Nanobody substitutions against a Burkholderiales DUF3037 protein

A cysteine sits among the hydrophobic side chains of a helical face on the target, a DUF3037 domain-containing protein from Burkholderiales. The starting nanobody is modelled against this face. Every structure and binding outcome here comes from prediction, not experiment.

Target: MDMTKFYEYVVLRLAPDAIRGESINVGLAIFPQGESPVTRISASLAKVRQLDASWNSSRADRFRDAVQEIIADENRPIVERISLLAALGYCLPGEPGFFYASPATLAEEIRLVEAQYITAKNEPSRRAPRSKLHHEIAQRFKSMELLGKTADDLLDHLVVPHVSIPGTPDLKADFVYKNGVYRITQTLDYRVSSQGARQKIAEACTKVTAAQQGQKVWGDTTMKFALVCVPREVADIADSHLDLLYASGFKIFHADKAKDLAAYHAEAFAH

Starting nanobody: QVQLQESGGGLVQPGGSLRLSCAASGTIFSLSIMGWYRQAPGKERELVASIMLFNNTVYAESVEGRFTISRDNVKNTLYLQMNSLKPEDTAMYYCRDLVSLSWGQGTQVTVSS

Co-folded model of the target and the binder:
């Protein structure tokens, strides 16, 4: 008659700006004993948008689907699935939380976890910029009258920010420019703590993957650029990530060095 | 603590093939981002191939089409299949876990007639 089951969970989070170290807890991945795991987004859209103004129901659905794909892989132990979520920045690393619940107590136990981690009072009105380097580069393009708004602006030879790769809307290029040949520019900003820098491996892999897919869609002549900011304190960490970009055919420029930034502009906007 | 051990190097004639192996322990191998590096005498160490999350791969231009990186998550082993070997492929080959930044000890590949 006692139908008490063991539940494991991880708190799902978004970290829109790794530089500031701010994140928002948005939901739970729940692993019921003997049942398929589920993703539960319980933070309100309004609260999430206070930290990431681009957040909407479509992004929430894609986030939920990505998490669900990882946690549903029953061929992996739960610890491995959690470690993958953590490597992607979707949860903190470590062991899952847990609770016991019957059918009668399950909703209450879930509410208690949500109250502790998701609805607990925090300072959500403190917004962090998305990426300091991306913003700085966008402002530079704007001052040069090169910054476009939508993909149609590529036809007018403008630099378009935040371009989704056709056929793979979750893969984005930071900047795209087209004048005969497509040019993808990704940014990587290592002005963060050493722990933050280590976590950027997932961002680096995603940006390489996005550029690889962009090259498949827009053609083999697509040029790939990276603008990076790498403080000395984290250079050894960043260098290992940049090896992936070098091997993938990226030309890498240090945005905080005037000669490099000038060389980037000369190459990226050549006819 | 991540430990990596390479094997499978040796002497081979131009046009020949070798398969390198890297046994890994102390990491969650299926979640790792693994790579093969090489260092020729007098040159800097360079990334040759990497296998990332969801088995997405990256290859240096000099080896693309000739080398294939793969992994066996049951055996916790990373592989590099090297075909159509050239004298310029002669180097010490190293396995690396890019998450932990750990290196293996290396295995020598020599391509000469």

Numbering is sequential along each chain, rather than by an antibody scheme. At the start, binder Ile33 and Met52 meet that cysteine, target Cys205, while framework Tyr37 and Leu47 lie against target Asp243. Each mutant is compared with the parent, the best design so far.

1. The binder with Met52→Ile and Val99→Ile should bind more avidly than the parent. In CDR2, Ile52 keeps methionine's contacts with target Cys205 and Leu244. In CDR3, Ile99 makes a backbone hydrogen bond to target Arg198, which valine only grazed. The pose shifts, bringing binder Leu53 onto Cys205. Neither substitution can be credited alone, and both are carried forward.

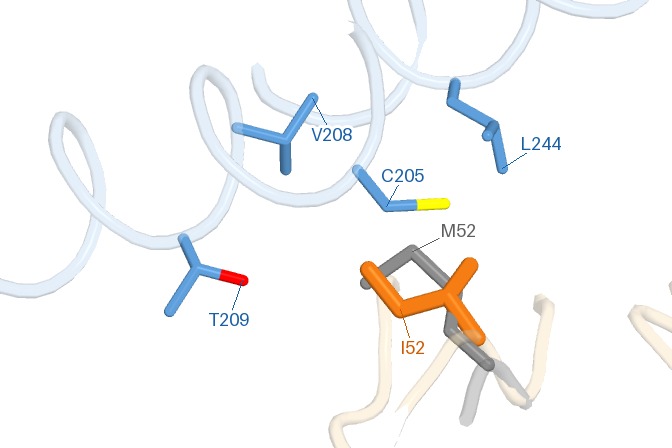
Met52→Ile by target Cys205, Val208, Thr209 and Leu244, with the old side chain gray, the new one orange and target residues blue. The close-ups each come from a single predicted structure, whose polar contacts are dashed; only those that persist from model to model count as bonds in the text.

2. Ile33→Phe with Thr57→Ser is probably far looser than the parent. No reliable pose emerges. In the parent, CDR1 Ile33 rests on target Ile201 and Cys205, where a ring may be too bulky. CDR2 Thr57 bonds to target Gln212 through its backbone, which serine could also do, but the two effects cannot be separated.

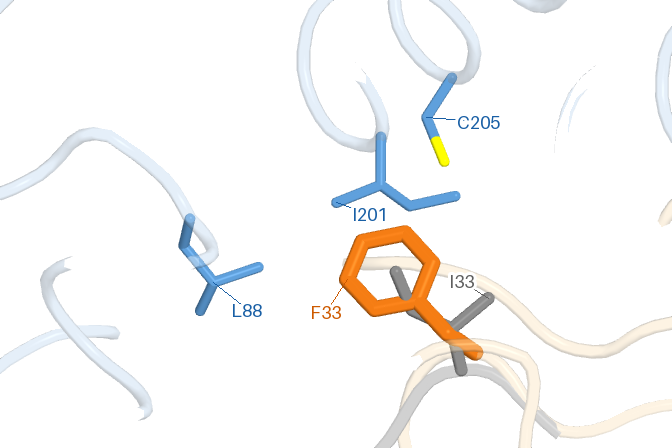
Ile33→Phe by target Leu88, Ile201 and Cys205.

3. Following Tyr59→Arg and Arg96→Ile, predicted affinity decreases sharply. CDR2 position 59 only brushes target Ala247 with either residue. CDR3 Arg96, however, forms a salt bridge with target Asp243 in the parent, whereas isoleucine finds no stable contact in the shifted pose. Losing that charge pair is the likelier cause.

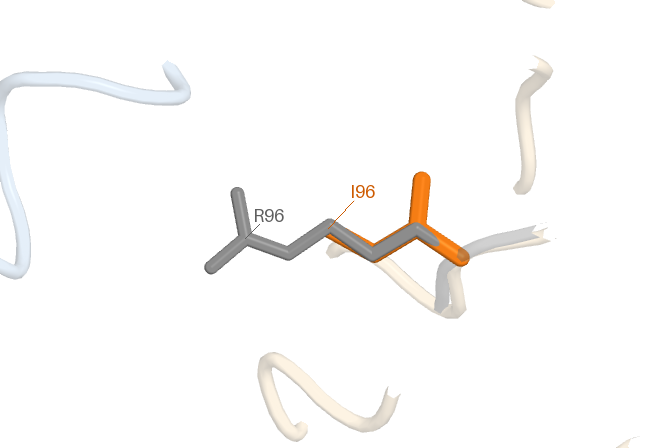
Arg96→Ile, with no target residue near enough to draw.

4. Under Ser50→His, predicted binding is severely impaired. The mutant has no dependable pose. Ser50 in CDR2 only skims target Leu244, so its value may lie in being small: an imidazole ring could crowd the helix.

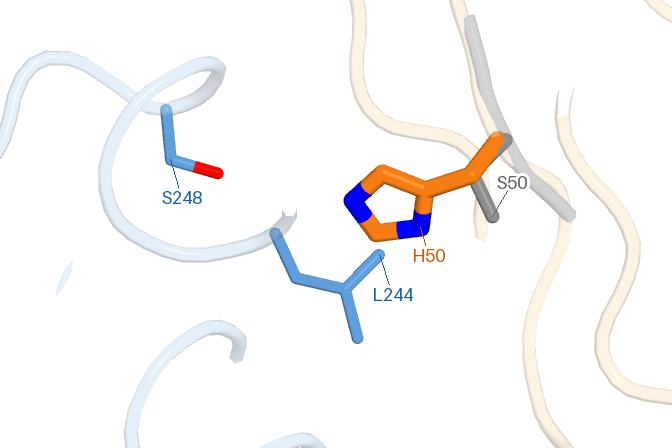
Ser50→His by target Leu244 and Ser248.

5. The binder with Leu98→Phe should bind about as avidly as the parent. This CDR3 residue keeps target Ser240 and trades Leu244 for Ile201, while the shifted pose brings binder Ile52 onto target Val208. One hydrophobic contact apparently substitutes for another, and leucine stays.

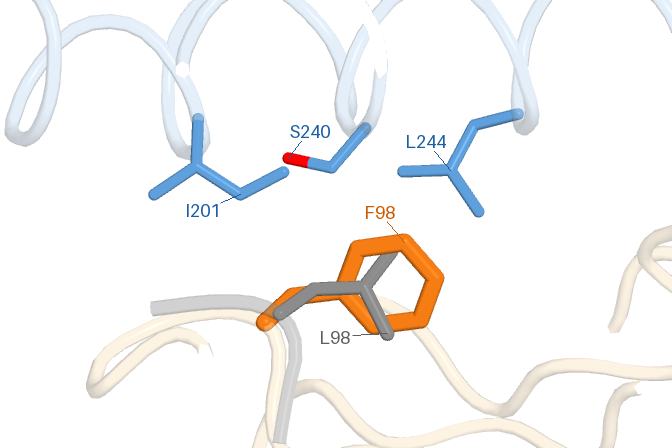
Leu98→Phe by target Ile201, Ser240 and Leu244.

6. Phe54→Trp with Leu98→Arg is probably much looser than the parent. The complex cannot be modelled with confidence. At this stage, CDR2 Phe54 has only glancing contact with target Ala66 and Tyr90. Arginine would put a charge where Leu98 covers target Ser240 and Leu244, a plausible penalty, though the tryptophan may contribute.

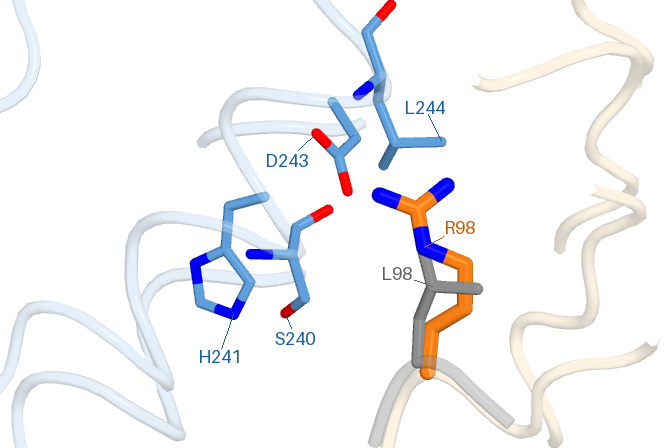
Leu98→Arg by target Ser240, His241, Asp243 and Leu244.

7. Following Ile52→Leu, computed affinity falls steeply. Leucine still meets target Cys205 and Leu244. Binder Leu53 loses target Ala202, while binder Thr27 and Ile28 gain hydrogen bonds to target Asp73, and Thr27 another to Arg76. These contacts hardly explain so large a drop; isoleucine's branching near the backbone may hold CDR2 in a better shape.

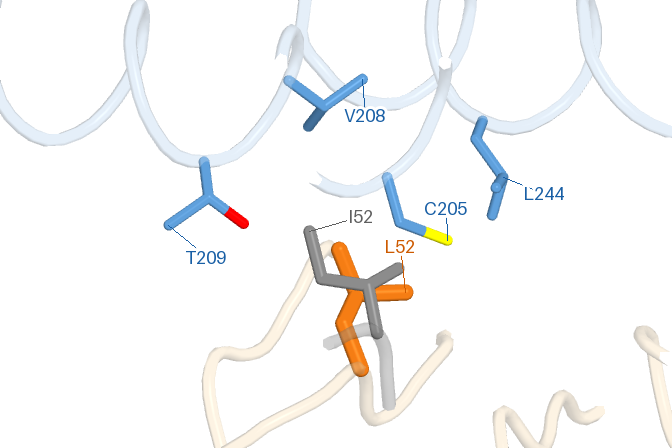
Ile52→Leu by target Cys205, Val208, Thr209 and Leu244.

8. Under Leu53→Trp and Arg96→Asn, modelled binding is badly impaired. CDR2 Leu53 lies against target Leu88, Ala202 and Cys205; tryptophan keeps only Ala202 and reaches Gly94 and Pro96. The pose moves, and binder Leu31 gains target Glu8. Asn96 cannot make the salt bridge to target Asp243. Both mutants lacking Arg96 fare poorly, which suggests it matters, although each has a second substitution.

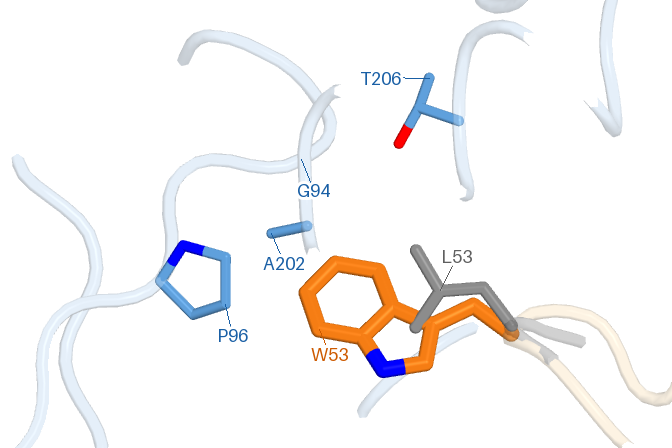
Leu53→Trp by target Gly94, Pro96, Ala202 and Thr206.

9. The binder with Ile33→Val should bind far more avidly than the parent. Valine, one methylene smaller, keeps target Ile201 but lets go of Cys205 as the pose shifts. The gain is not evident from those contacts, but less bulk may let the nanobody seat better, consistent with the poor Phe33 mutant. Val33 is carried forward.

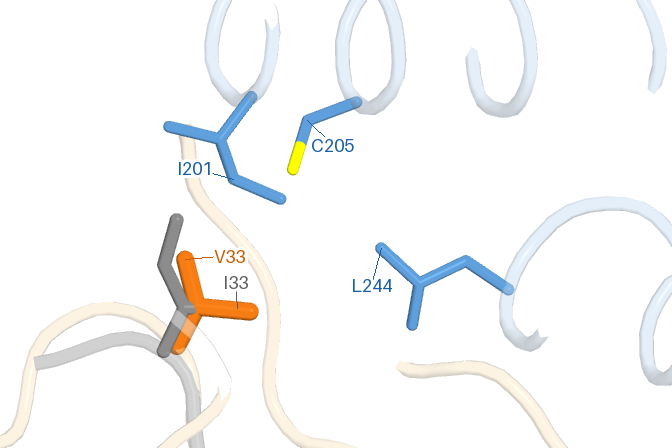
Ile33→Val by target Ile201, Cys205 and Leu244.

10. Thr57→Leu is probably looser than the parent. The backbone hydrogen bond to target Gln212 survives, so any effect is likely indirect. Binder Leu98 loses both its packing and its backbone hydrogen bond with target Ser240. New contacts from binder Val33 to target Cys205, and binder Ile99 to target Tyr100, apparently do not compensate.

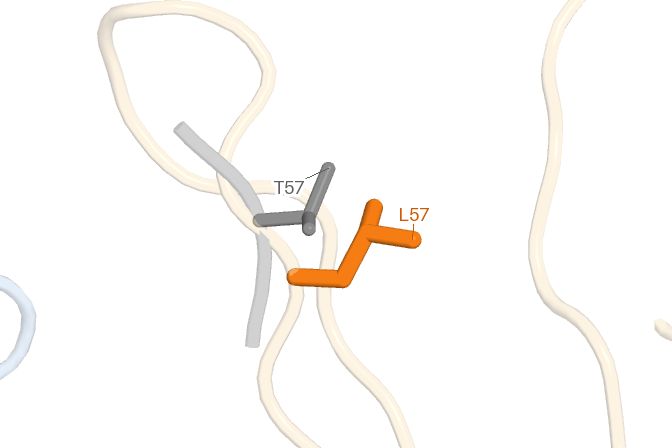
Thr57→Leu, with no target residue near enough to draw.

11. Following Val58→Ala, expected affinity decreases greatly. The model finds no convincing pose. Val58 in CDR2 covers target Ala247 and Ser248, and such small residues probably need a binder side chain long enough to reach them. Trimming is therefore no general rule.

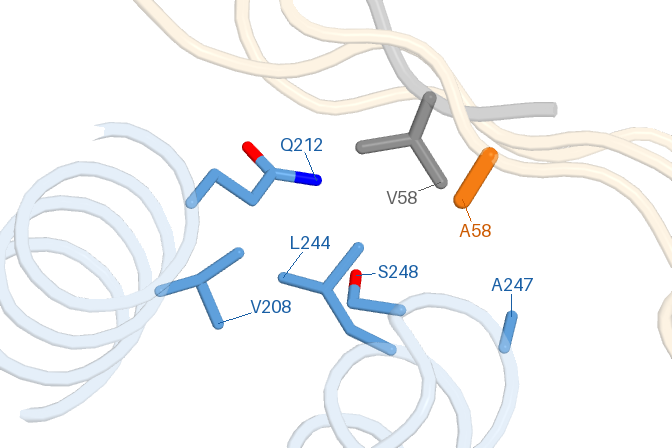
Val58→Ala by target Val208, Gln212, Leu244, Ala247 and Ser248.

12. Under Phe29→Trp, predicted binding is improved. The CDR1 ring makes little contact either way, brushing target Gln33 before and Met3 and Thr4 after. The benefit seems to come from a shifted pose: binder Leu31 gains a backbone hydrogen bond to target Gln33, while binder Ser32 and Leu53 settle on target strand residues Phe6 and Glu8, respectively. Trp29 joins the parent.

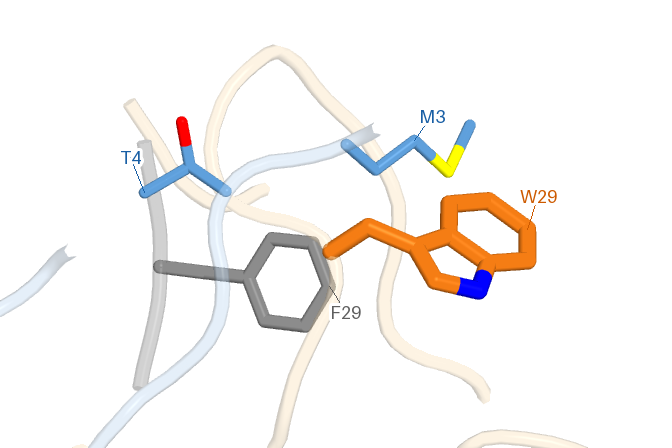
Phe29→Trp by target Met3 and Thr4.

13. The binder with Leu53→Asp should bind much less avidly than the parent. Leucine now spans target Phe6, Glu8, Ala202 and Cys205, whereas aspartate holds no lasting contact. A carboxylate probably suits neither the nonpolar surface nor the neighbouring glutamate. The pose shifts, and binder Leu31, Ser32 and Phe54 lose their links to target Gln33, Phe6 and Glu8.

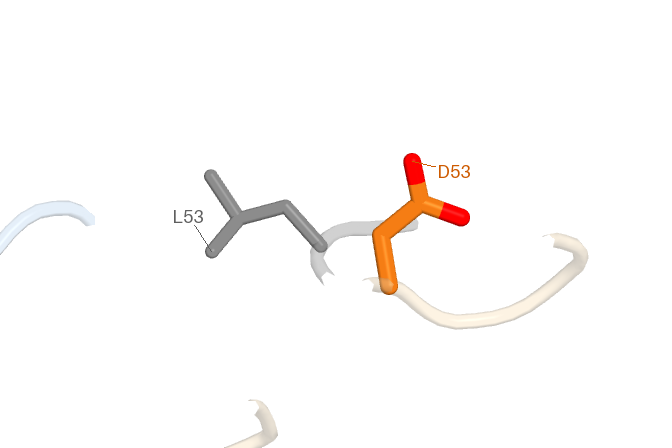
Leu53→Asp, with no target residue near enough to draw.

14. Val33→Ile with Ile52→Tyr is probably far looser than the parent. Ile33 keeps target Ile201 and exchanges Cys205, which valine touches in this parent, for Phe98. Tyr52 hydrogen-bonds to target Thr209 and the Cys205 backbone but gives up Leu244. Binder Glu61 gains a salt bridge to target Lys224, yet binder Leu31 and Asn56 lose hydrogen bonds, and Leu53 moves from Cys205 to Phe98. Added bulk may outweigh the new polar contacts; reversing the favourable Val33 substitution could itself be costly.

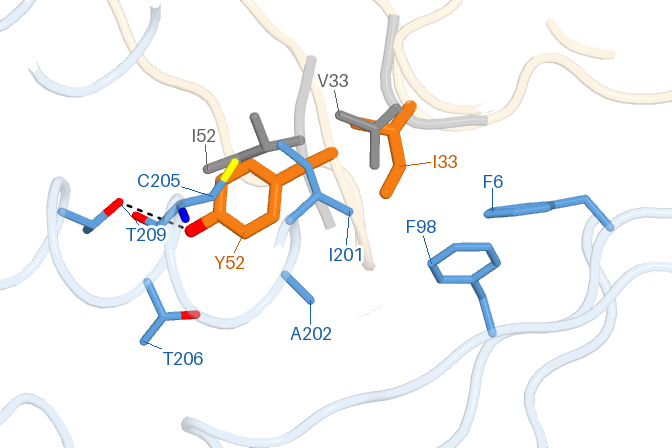
Val33→Ile and Ile52→Tyr by target Phe98, Ile201, Cys205 and Thr209.

15. Following Ile28→Ser and Phe54→Arg, predicted affinity drops heavily. No trustworthy pose is obtained. CDR1 Ile28 merely grazes target Thr4. Phe54, once peripheral, now nestles among target Glu8, Tyr9, Val10, Phe31, Ile78, Ile82 and Pro96, with a backbone hydrogen bond to Glu8. Putting a charge in this largely hydrophobic pocket is the more likely cause, though it is not tested alone.

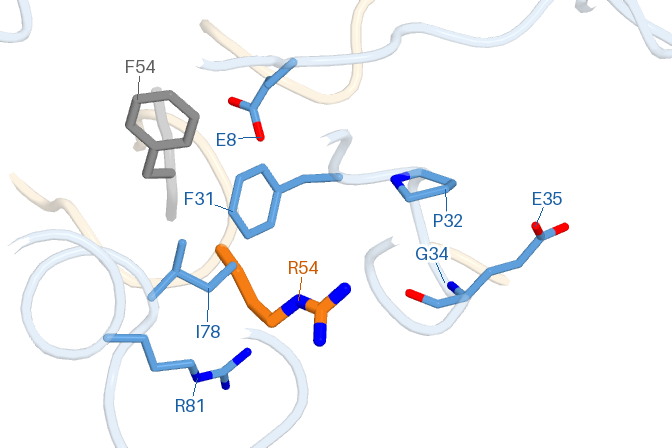
Phe54→Arg by target Glu8, Phe31, Ile78 and Arg81.

The best design is mutant 12, carrying Phe29→Trp, Ile33→Val, Met52→Ile and Val99→Ile. It has a confidently modelled interface and is predicted to bind far better than the start.

Final nanobody: QVQLQESGGGLVQPGGSLRLSCAASGTIWSLSVMGWYRQAPGKERELVASIILFNNTVYAESVEGRFTISRDNVKNTLYLQMNSLKPEDTAMYYCRDLISLSWGQGTQVTVSS

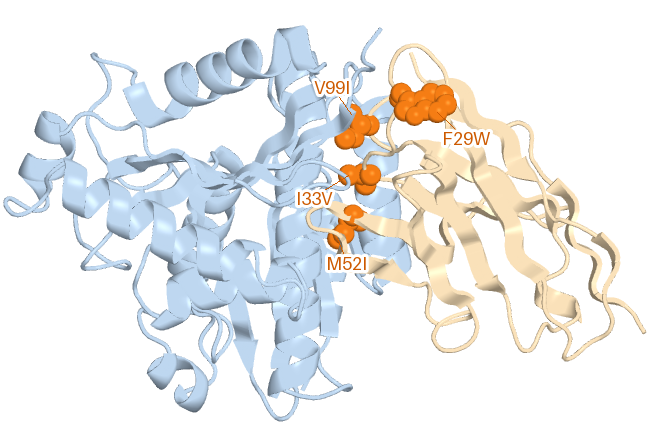
The final complex, with the target pale blue, the binder pale orange and side chains that differ from the start as orange spheres.

The predictions favor compact, branched hydrophobic side chains on the target's Ile201, Cys205 and Leu244 surface: binder Val33 and Ile52, with Leu or Phe at 98. They favor Val58 over target Ala247 and Ser248, and a small residue at binder position 50. Binder Leu53, Phe54 and Ile99 extend the interface onto the target's strands, with Trp29 apparently helping indirectly. The polar anchors to keep are binder Arg96 and Tyr37 at target Asp243, and binder Asn56 and Thr57 at target Gln212.

They argue against extra bulk at binder positions 33 and 50, leucine at 52 or 57, trimming Val58, and charge at 53. On the weaker evidence of paired substitutions, they also disfavor tyrosine at 52, charge at 54 or 98, and losing Arg96.